# A nanobody against a Streptomyces DUF6415 protein

The target was a DUF6415 family natural product biosynthesis protein from Streptomyces tendae, possibly a single domain of it.

Target sequence: MRETASLLLAPDAETPSPERLEILHLTLTGMVHVAIPEIEVASGKLPKDDIPRACALACVGEARMRLRLPSGETFEKQLALTTKLARSVRALADHCQTLGCAS

Starting nanobody (VHH): QVQLVESGGGLVQAGGSLRLSCAVSGRTSSIYLDGWFRQAPGKEREFVAGIRRKTKKTYVADSAKGRFTISRDNAKNSVYLQMDSLKPEDTALYYCAAYADDSDDDSSYPYPIVYWGQGTQVTVSS

A model of the two together, with the target as the first chain:
């Protein structure tokens, strides 16, 4: 998750080719769908007023909203959308670590 | 709902070949892409290959380019990964994936849901 997100988010990240951007978007989408159930299971073990739980579930909501965004009309717009998704994937990984997700 | 069942994994020597199969069943009309991911111990799940249902455009990760081929049999609702020139680095649990549009009746914006199989183990010995 973090390693894949770093392909777009690292300070020295190179701009991907259009084909690599499509693969990155597919990969990041898949990672969101792996992380969401893990966070939901871990959150279900915590009190409903637990602050880390609330933050993790808010991150899940943001990631789901970003999946609903339409594909960019240009390479630059699609790169921006995919970069937002990469930020969500990195945040989901952080929340998984905080909650003690299995993966 | 969508169900995915992988098969075809096993133990093979380096340089050998395997063909993975994924039977896709259930509410399959909303699926727009079928794919394969893999996960080695201690590593994150990574994309291997994908195929779009409408255009049949294929995507292959750089690590597998020229060695792996994805294909689809529409009549059998099955997706295949032909793996040639296998290397020990290809050892992983291989997952079939289906990308589906979670639109109600008439959505202008796709909402991708990804369905996963349980995985099939591929082990490549040196």
């Amino acid at each position: 998750m973090r390693e894949t997100a770093s392909l777009l988010l690292a300070p020295d990240a190179e701009t991907p080719s259009p084909e690599r951007l499509e693969i990155l978007h597919l990969t990041l989408t898949g990672m969101v769908h792996v992380a969401i159930p893990e966070i939901e299971v871990a959150s279900g073990k915590l009190p409903k007023d637990d602050i880390p739980r609330a933050c993790a579930l808010a991150c899940v909501g943001e990631a789901r909203m970003r999946l609903r965004l339409p594909s960019g009309e240009t390479f630059e717009k699609q790169l921006a959308l995919t970069t937002k998704l990469a930020r969500s994937v990195r945040a989901l990984a952080d929340h998984c670590q905080t909650l003690g997700c299995a993966s | 709902q969508v169900q995915l069942v992988e098969s075809g994994g096993g133990l093979v020597q380096a340089g050998g070949s395997l063909r993975l199969s994924c039977a896709v069943s259930g509410r399959t009309s909303s699926i727009y892409l079928d794919g394969w991911f893999r996960q080695a111990p201690g590593k994150e799940r990574e994309f291997v290959a994908g195929i779009r249902r409408k255009t049949k455009k294929t995507y292959v990760a750089d690590s597998a380019k020229g060695r792996f081929t994805i294909s689809r049999d529409n009549a059998k609702n099955s997706v295949y990964l032909q793996m040639d020139s296998l290397k020990p680095e290809d050892t992983a649990l291989y997952y079939c994936a289906a990308y589906a549009d979670d639109s109600d009746d008439d959505s202008s914006y796709p909402y991708p849901i990804v369905y996963w199989g349980q995985g099939t183990q591929v082990t490549v010995s040196s």

Residues are numbered sequentially along each chain, not by an antibody scheme. Every structure and every effect on binding described here was computed, not measured.

The starting design sat on a mostly helical surface. Its framework residues F37, R45, F47 and W116 covered target I23, T27, G30 and V34, while its E44 hydrogen-bonded to the target's N-terminus. Binder K57, D62 and K65 formed salt bridges with target E22, R20 and E19, respectively. CDR3 reached from target L26 and T29 across H33 to R64, L67 and R68.

Each trial mutated the template, meaning the best design so far, and was compared with it.

## Trial 1: Y99Q + Y109W + Y111E

All three sites lay in CDR3. Y99 hydrogen-bonded to the backbone of target L26 and packed against L26 and T29. Y109 grazed target R68, and Y111 rested on R64, L67 and R68.

The variant was predicted to bind much worse. It had no reliable pose, perhaps because small polar side chains could not replace the rings at 99 and 111.

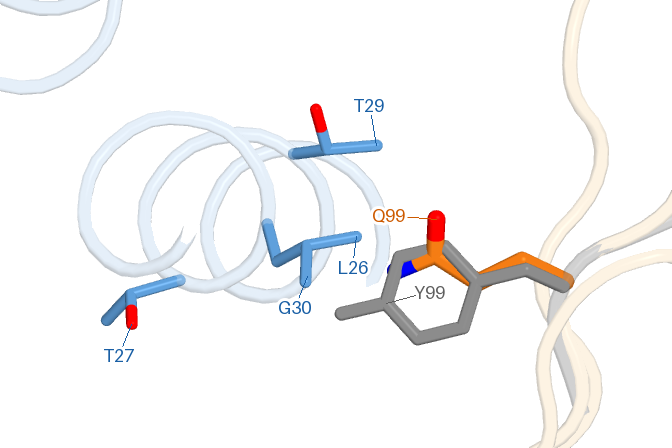
Y99Q laid onto the template's pose near target L26, T27, T29 and G30, with the old side chain gray, the new one orange and target residues blue. The close-ups each come from a single predicted structure, whose polar contacts are dashed; the text counts only contacts that most of the models share.

## Trial 2: T55E + Y99L + Y111G

T55 in CDR2 had no stable contact, whereas Y99 held target L26 and T29, and Y111 covered R64, L67 and R68.

A much weaker binder was expected, and its placement was uncertain. Leucine lacks a hydrogen-bonding group and glycine lacks a side chain, so either could have loosened CDR3.

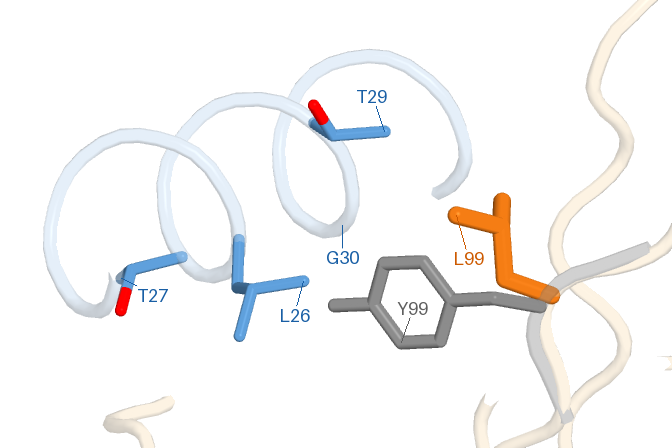
Y99L laid onto the template's pose near target L26, T27, T29 and G30.

## Trial 3: Y59W + Y99R

Y59 in CDR2 hydrogen-bonded to target E22 and packed against E22 and I23. Y99 bonded to the backbone of target L26.

This pair was predicted to bind far worse, with no dependable docking. Both replacements can donate hydrogen bonds, but probably not with tyrosine's geometry.

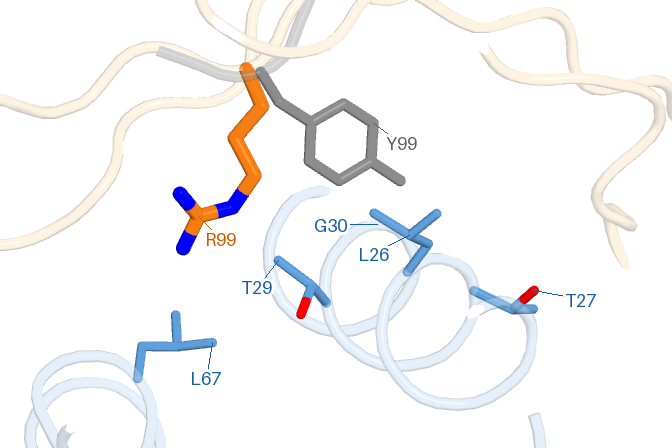
Y99R laid onto the template's pose near target L26, T29 and L67.

## Trial 4: L33T + D102T + Y109S

L33 in CDR1 leaned on target L26, while D102 and Y109 in CDR3 only brushed target R68.

Predicted binding was about unchanged, and the template stayed. T33 still met target L26, S109 still brushed R68, and T102 had no lasting contact. Binder R52 gained a salt bridge to target E22, possibly offsetting the bonds K57 and Y59 lost there, and binder R45 left target V34.

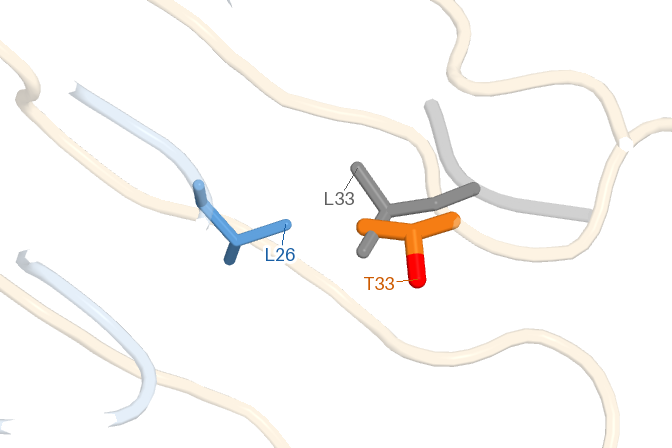
L33T beside target L26.

## Trial 5: Y59F + V114F

Y59 donated a hydrogen bond to target E22, and V114 in CDR3 lay against target H33.

The result was expected to be a much weaker binder and could not be placed with confidence. Losing the hydroxyl at 59, crowding position 114, or both could explain this.

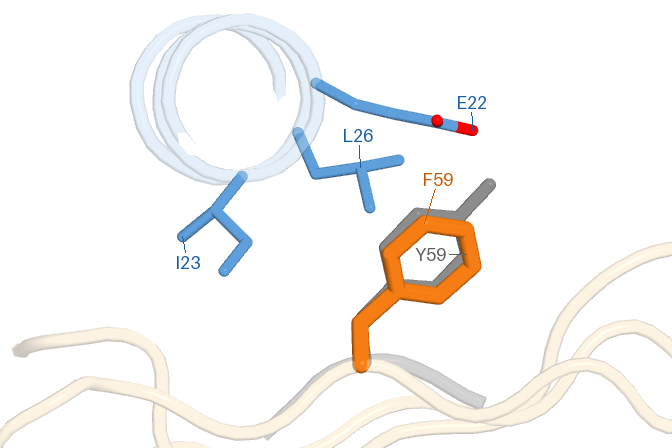
Y59F near target E22, I23 and L26.

## Trial 6: Y109L + Y111M

Y109 sat at the fringe of target R68, and Y111 packed against R64, L67 and R68.

The variant was predicted to bind better and became the template. L109 had no consistent contact, while M111 kept target R64 and R68 but not L67. Flexible methionine may suit the arginines' aliphatic stems, though the contacts did not explain the gain or show which mutation caused it.

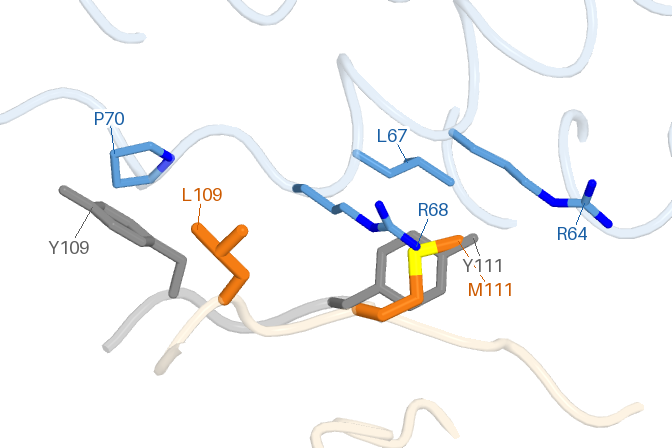
Y111M + Y109L near target R64, L67, R68 and P70.

## Trial 7: P110K + V114Y

P110 in CDR3 skimmed target R68. In the new template, V114 nestled against target T29, G30 and H33.

Binding was predicted to be far worse, and no trustworthy pose emerged. Lysine brought positive charge near an arginine, and tyrosine may have overfilled the valine's space.

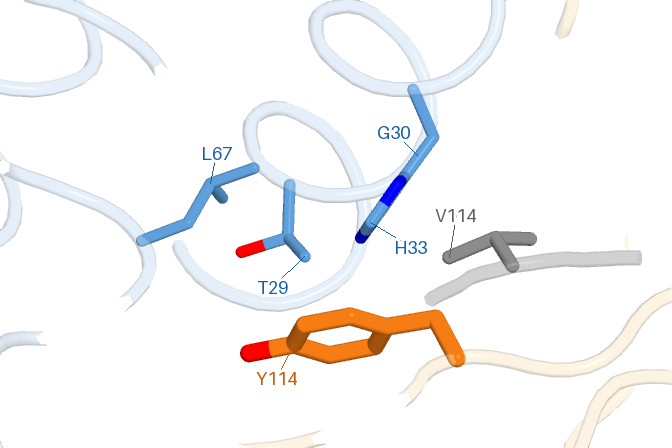
V114Y near target T29, G30, H33 and L67.

## Trial 8: Y99F + L109Y + M111Y

Y99 still bonded to the backbone of target L26, L109 had no stable partner, and M111 rested on target R64 and R68.

This variant was expected to be a far weaker binder and lacked a reliable pose. Restoring both tyrosines made it the starting design plus Y99F alone. Since the start did dock, removing a single hydroxyl was enough to unsettle the model, which suggests that the hydrogen bond to target L26 was an anchor.

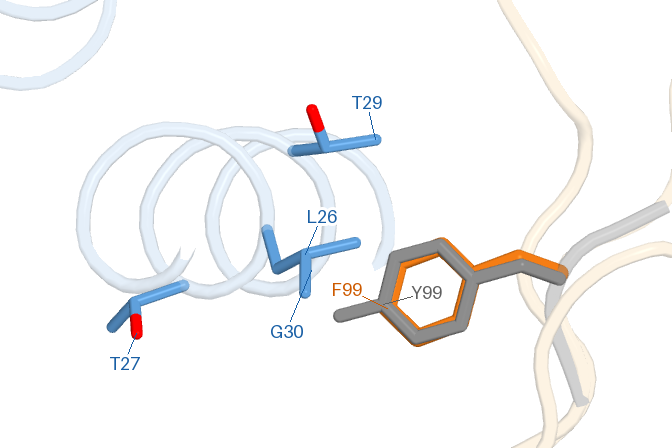
Y99F laid onto the template's pose near target L26, T27, T29 and G30.

## Trial 9: T58L + V114P

T58 in CDR2 lightly touched target E19, and V114 fitted against T29, G30 and H33.

The pair was predicted to bind much worse. L58 had no steady contact, and P114 kept only target H33. Binder L109 and M111 gained contacts, but F47 lost target L26 and K65 lost its salt bridge to E19. Proline may have distorted the base of CDR3.

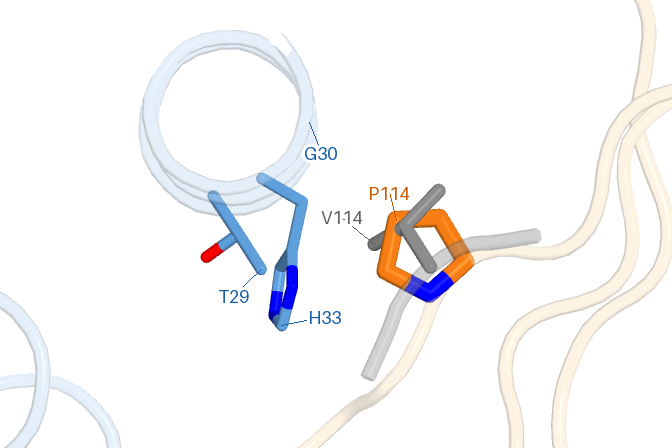
V114P near target T29, G30 and H33.

## Trial 10: S30N + K54S + I113E

S30 in CDR1 and K54 in CDR2 had no regular contact with the target. I113 in CDR3 now only grazed target H33.

The variant was expected to be a stronger binder, and all three mutations were carried forward. N30 and S54 stayed clear, while E113 formed a salt bridge with target R64. Binder P110 gained a backbone hydrogen bond to target R68, and F47 and Y59 added packing on T27 and L26, respectively. Charge pairing was the likeliest reason, although I113E was never tested alone.

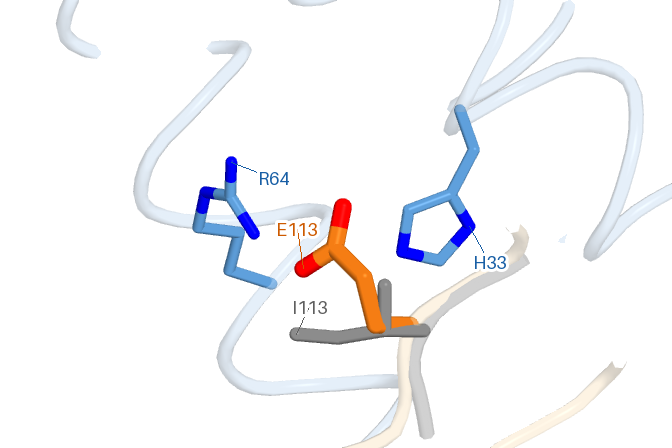
I113E near target H33 and R64.

## Trial 11: S103Y + P110Y + E113Y

S103 in CDR3 had no stable contact. P110 packed against target R68 and bonded to it through the backbone, and E113 paired with R64.

This design was predicted to bind worse. Y103 found no partner, Y110 hardly reached target R68, and Y113 lay on H33. The new packing, including binder M111 on target L67, apparently did not repay the lost polar bonds.

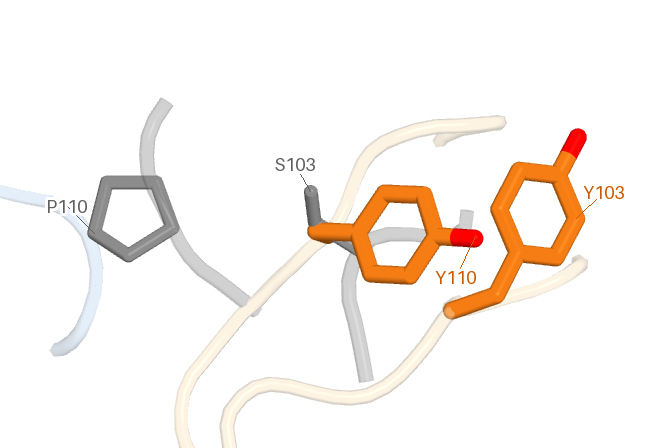
P110Y + S103Y, with the old binder laid onto the new pose and no target residue close enough to draw.

## Trial 12: K57Q + P112L + E113W

K57 in CDR2 and E113 formed salt bridges with target E22 and R64, respectively. P112 in CDR3 packed against target L67 and R68, and its backbone bonded to H33.

A far weaker binder was expected, with no credible pose. Removing charge pairs at both ends of the interface, along with a loop-stiffening proline, offered several possible causes.

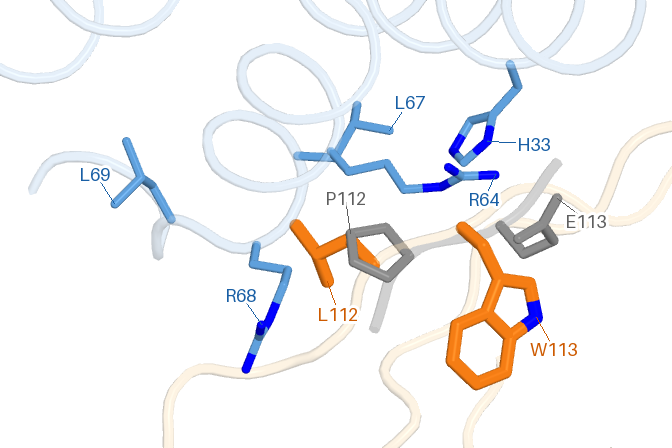
P112L + E113W near target H33, R64, L67 and R68.

## Trial 13: L33F + Y59L + L109S

L33 touched target L26, and L109 brushed R68. Y59 bonded to target E22 and covered E22, I23 and L26.

The variant was predicted to bind worse. F33 and S109 kept their predecessors' contacts, while L59 packed against target E19, E22 and I23 without the hydrogen bond. Binder R52 paired with target E22, but R45 left V34, and F47 left L26 and T27. Losing Y59 may have loosened the neighboring framework.

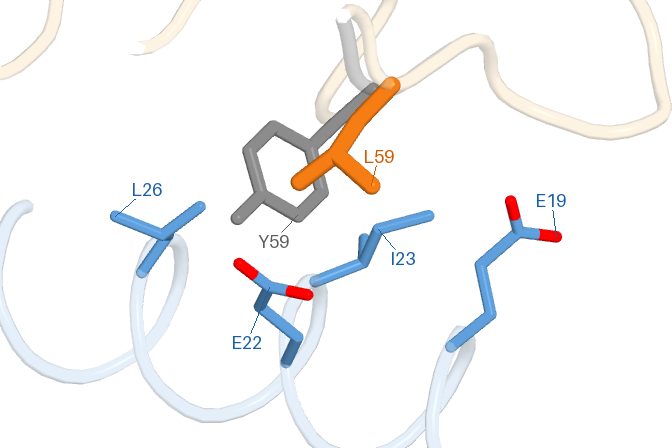
Y59L near target E19, E22, I23 and L26.

## Trial 14: L33I + Y59R + P112Q

L33 and Y59 both met target L26, with Y59 also bonded to E22. P112 linked target H33, L67 and R68.

Much worse binding was predicted, and the pose was unresolved. Arginine could in principle pair with target E22, but it may have fitted less well than tyrosine, while glutamine probably made CDR3 less rigid.

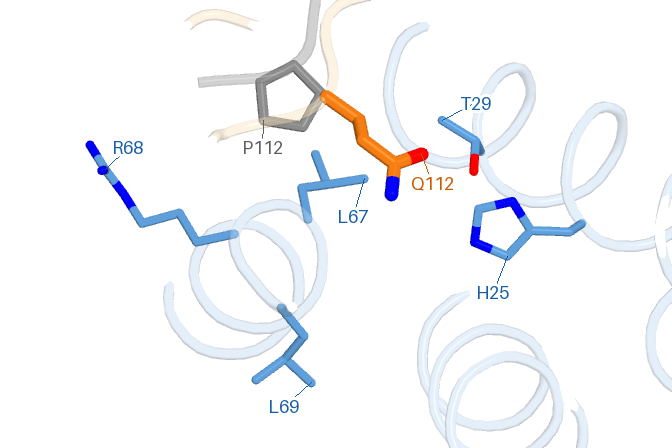
P112Q near target H25, T29, L67 and R68.

## Trial 15: L109E + P110Y + E113Y

L109 skirted target R68, P110 bonded to that arginine through its backbone, and E113 paired with target R64.

This combination was expected to be a weaker binder. E109 made a salt bridge with target R68, Y110 packed against R68, and Y113 moved onto H33. As in trial 11, the bonds from 110 and 113 vanished, and the new charge pair seemingly could not replace them.

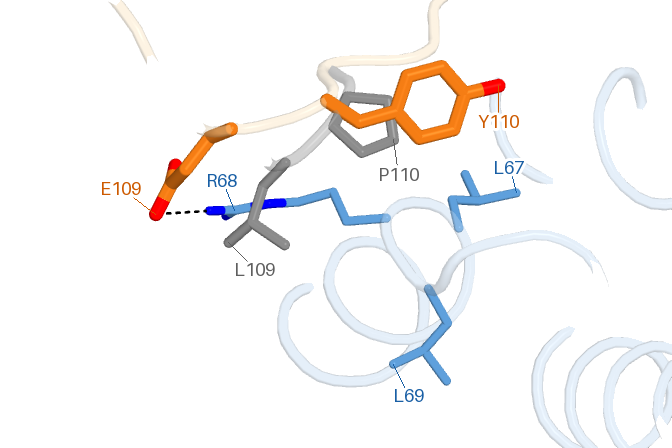
P110Y + L109E near target L67, R68 and L69.

## Trial 16: L33M + Y99M + E113Q

L33 and Y99 flanked target L26, with Y99 bonded to its backbone, and E113 engaged target R64.

The variant was predicted to bind far worse and found no convincing placement. Methionine lacked the hydroxyl highlighted by trial 8, and glutamine lacked glutamate's charge, so both losses may have contributed.

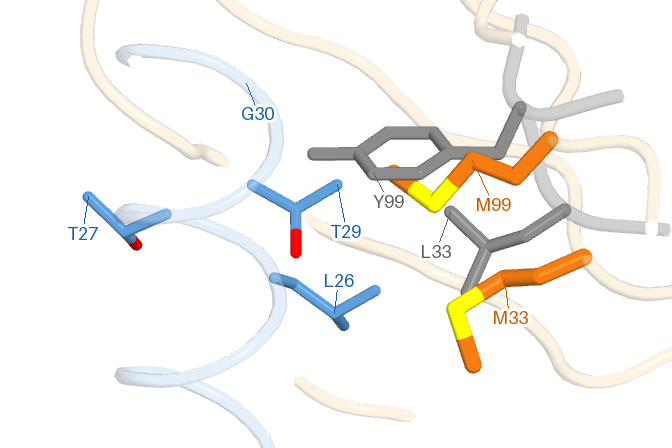
Y99M + L33M near target L26, T27, T29 and G30.

## Trial 17: L33F + S107D + V114I

L33 rested on target L26, S107 in CDR3 grazed R68, and V114 packed against T29 and H33.

A much weaker binder was expected. F33 and I114 kept the same partners, and D107 had none. Binder R52 and P110 gained target E22 and P70, respectively, but F37 lost T27 and E44 lost part of its hold on E3 and T4. Slightly larger side chains may have shifted the framework, although the local contacts revealed no cause.

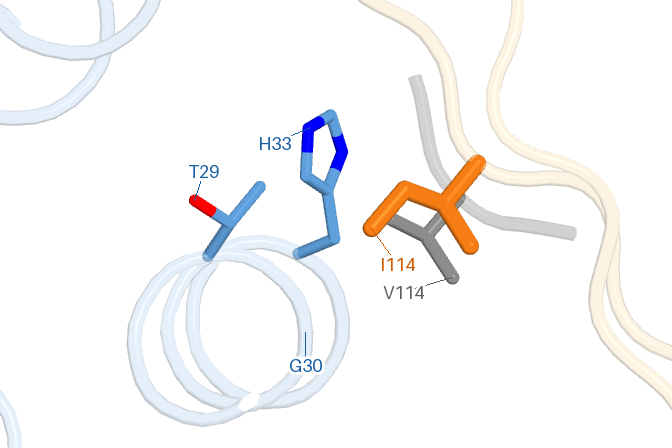
V114I near target T29, G30 and H33.

## Trial 18: Y99F + P110S + E113T

Y99 hydrogen-bonded to the backbone of target L26, P110 held R68, and E113 paired with R64.

This design was predicted to bind much worse and had no reliable pose. Given trial 8, Y99F may have been sufficient, though threonine also gave up the charge at 113.

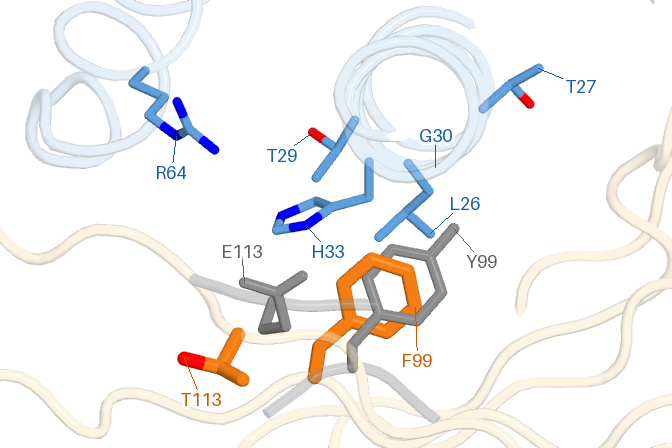
Y99F + E113T laid onto the template's pose near target L26, T29, H33 and R64.

## The best design and what the target wants

The best design came from trial 10 and carried S30N + K54S + Y109L + Y111M + I113E. It was predicted to bind far better than the start, with moderate confidence in the modelled interface.

Final sequence: QVQLVESGGGLVQAGGSLRLSCAVSGRTSNIYLDGWFRQAPGKEREFVAGIRRSTKKTYVADSAKGRFTISRDNAKNSVYLQMDSLKPEDTALYYCAAYADDSDDDSSLPMPEVYWGQGTQVTVSS

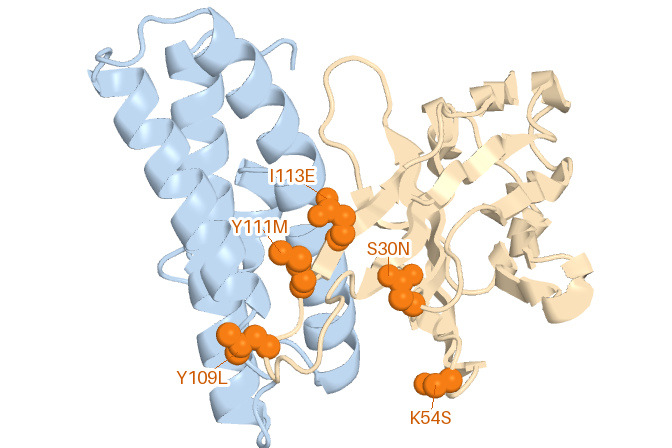
The final complex, with the target pale blue, the binder pale orange and side chains that differ from the start as orange spheres.

The predictions favored tyrosine at binder position 99, whose hydroxyl reached the backbone of target L26. They also favored tyrosine at 59 for target E22 and a compact valine at 114 against T29 and H33, although those positions were never changed alone.

Around target R64, L67 and R68, the preferred CDR3 had prolines at 110 and 112, methionine at 111 and glutamate at 113. Position 109 was peripheral, and 33 kept its contact with varied side chains. The best design also retained the framework packing of F37, R45, F47 and W116, the hydrogen bonds of E44, and the charge pairs of K57, D62 and K65.

The predictions argued against replacing Y99 or Y59, enlarging or stiffening position 114, and trading the CDR3 prolines or the salt bridge to target R64 for extra bulk.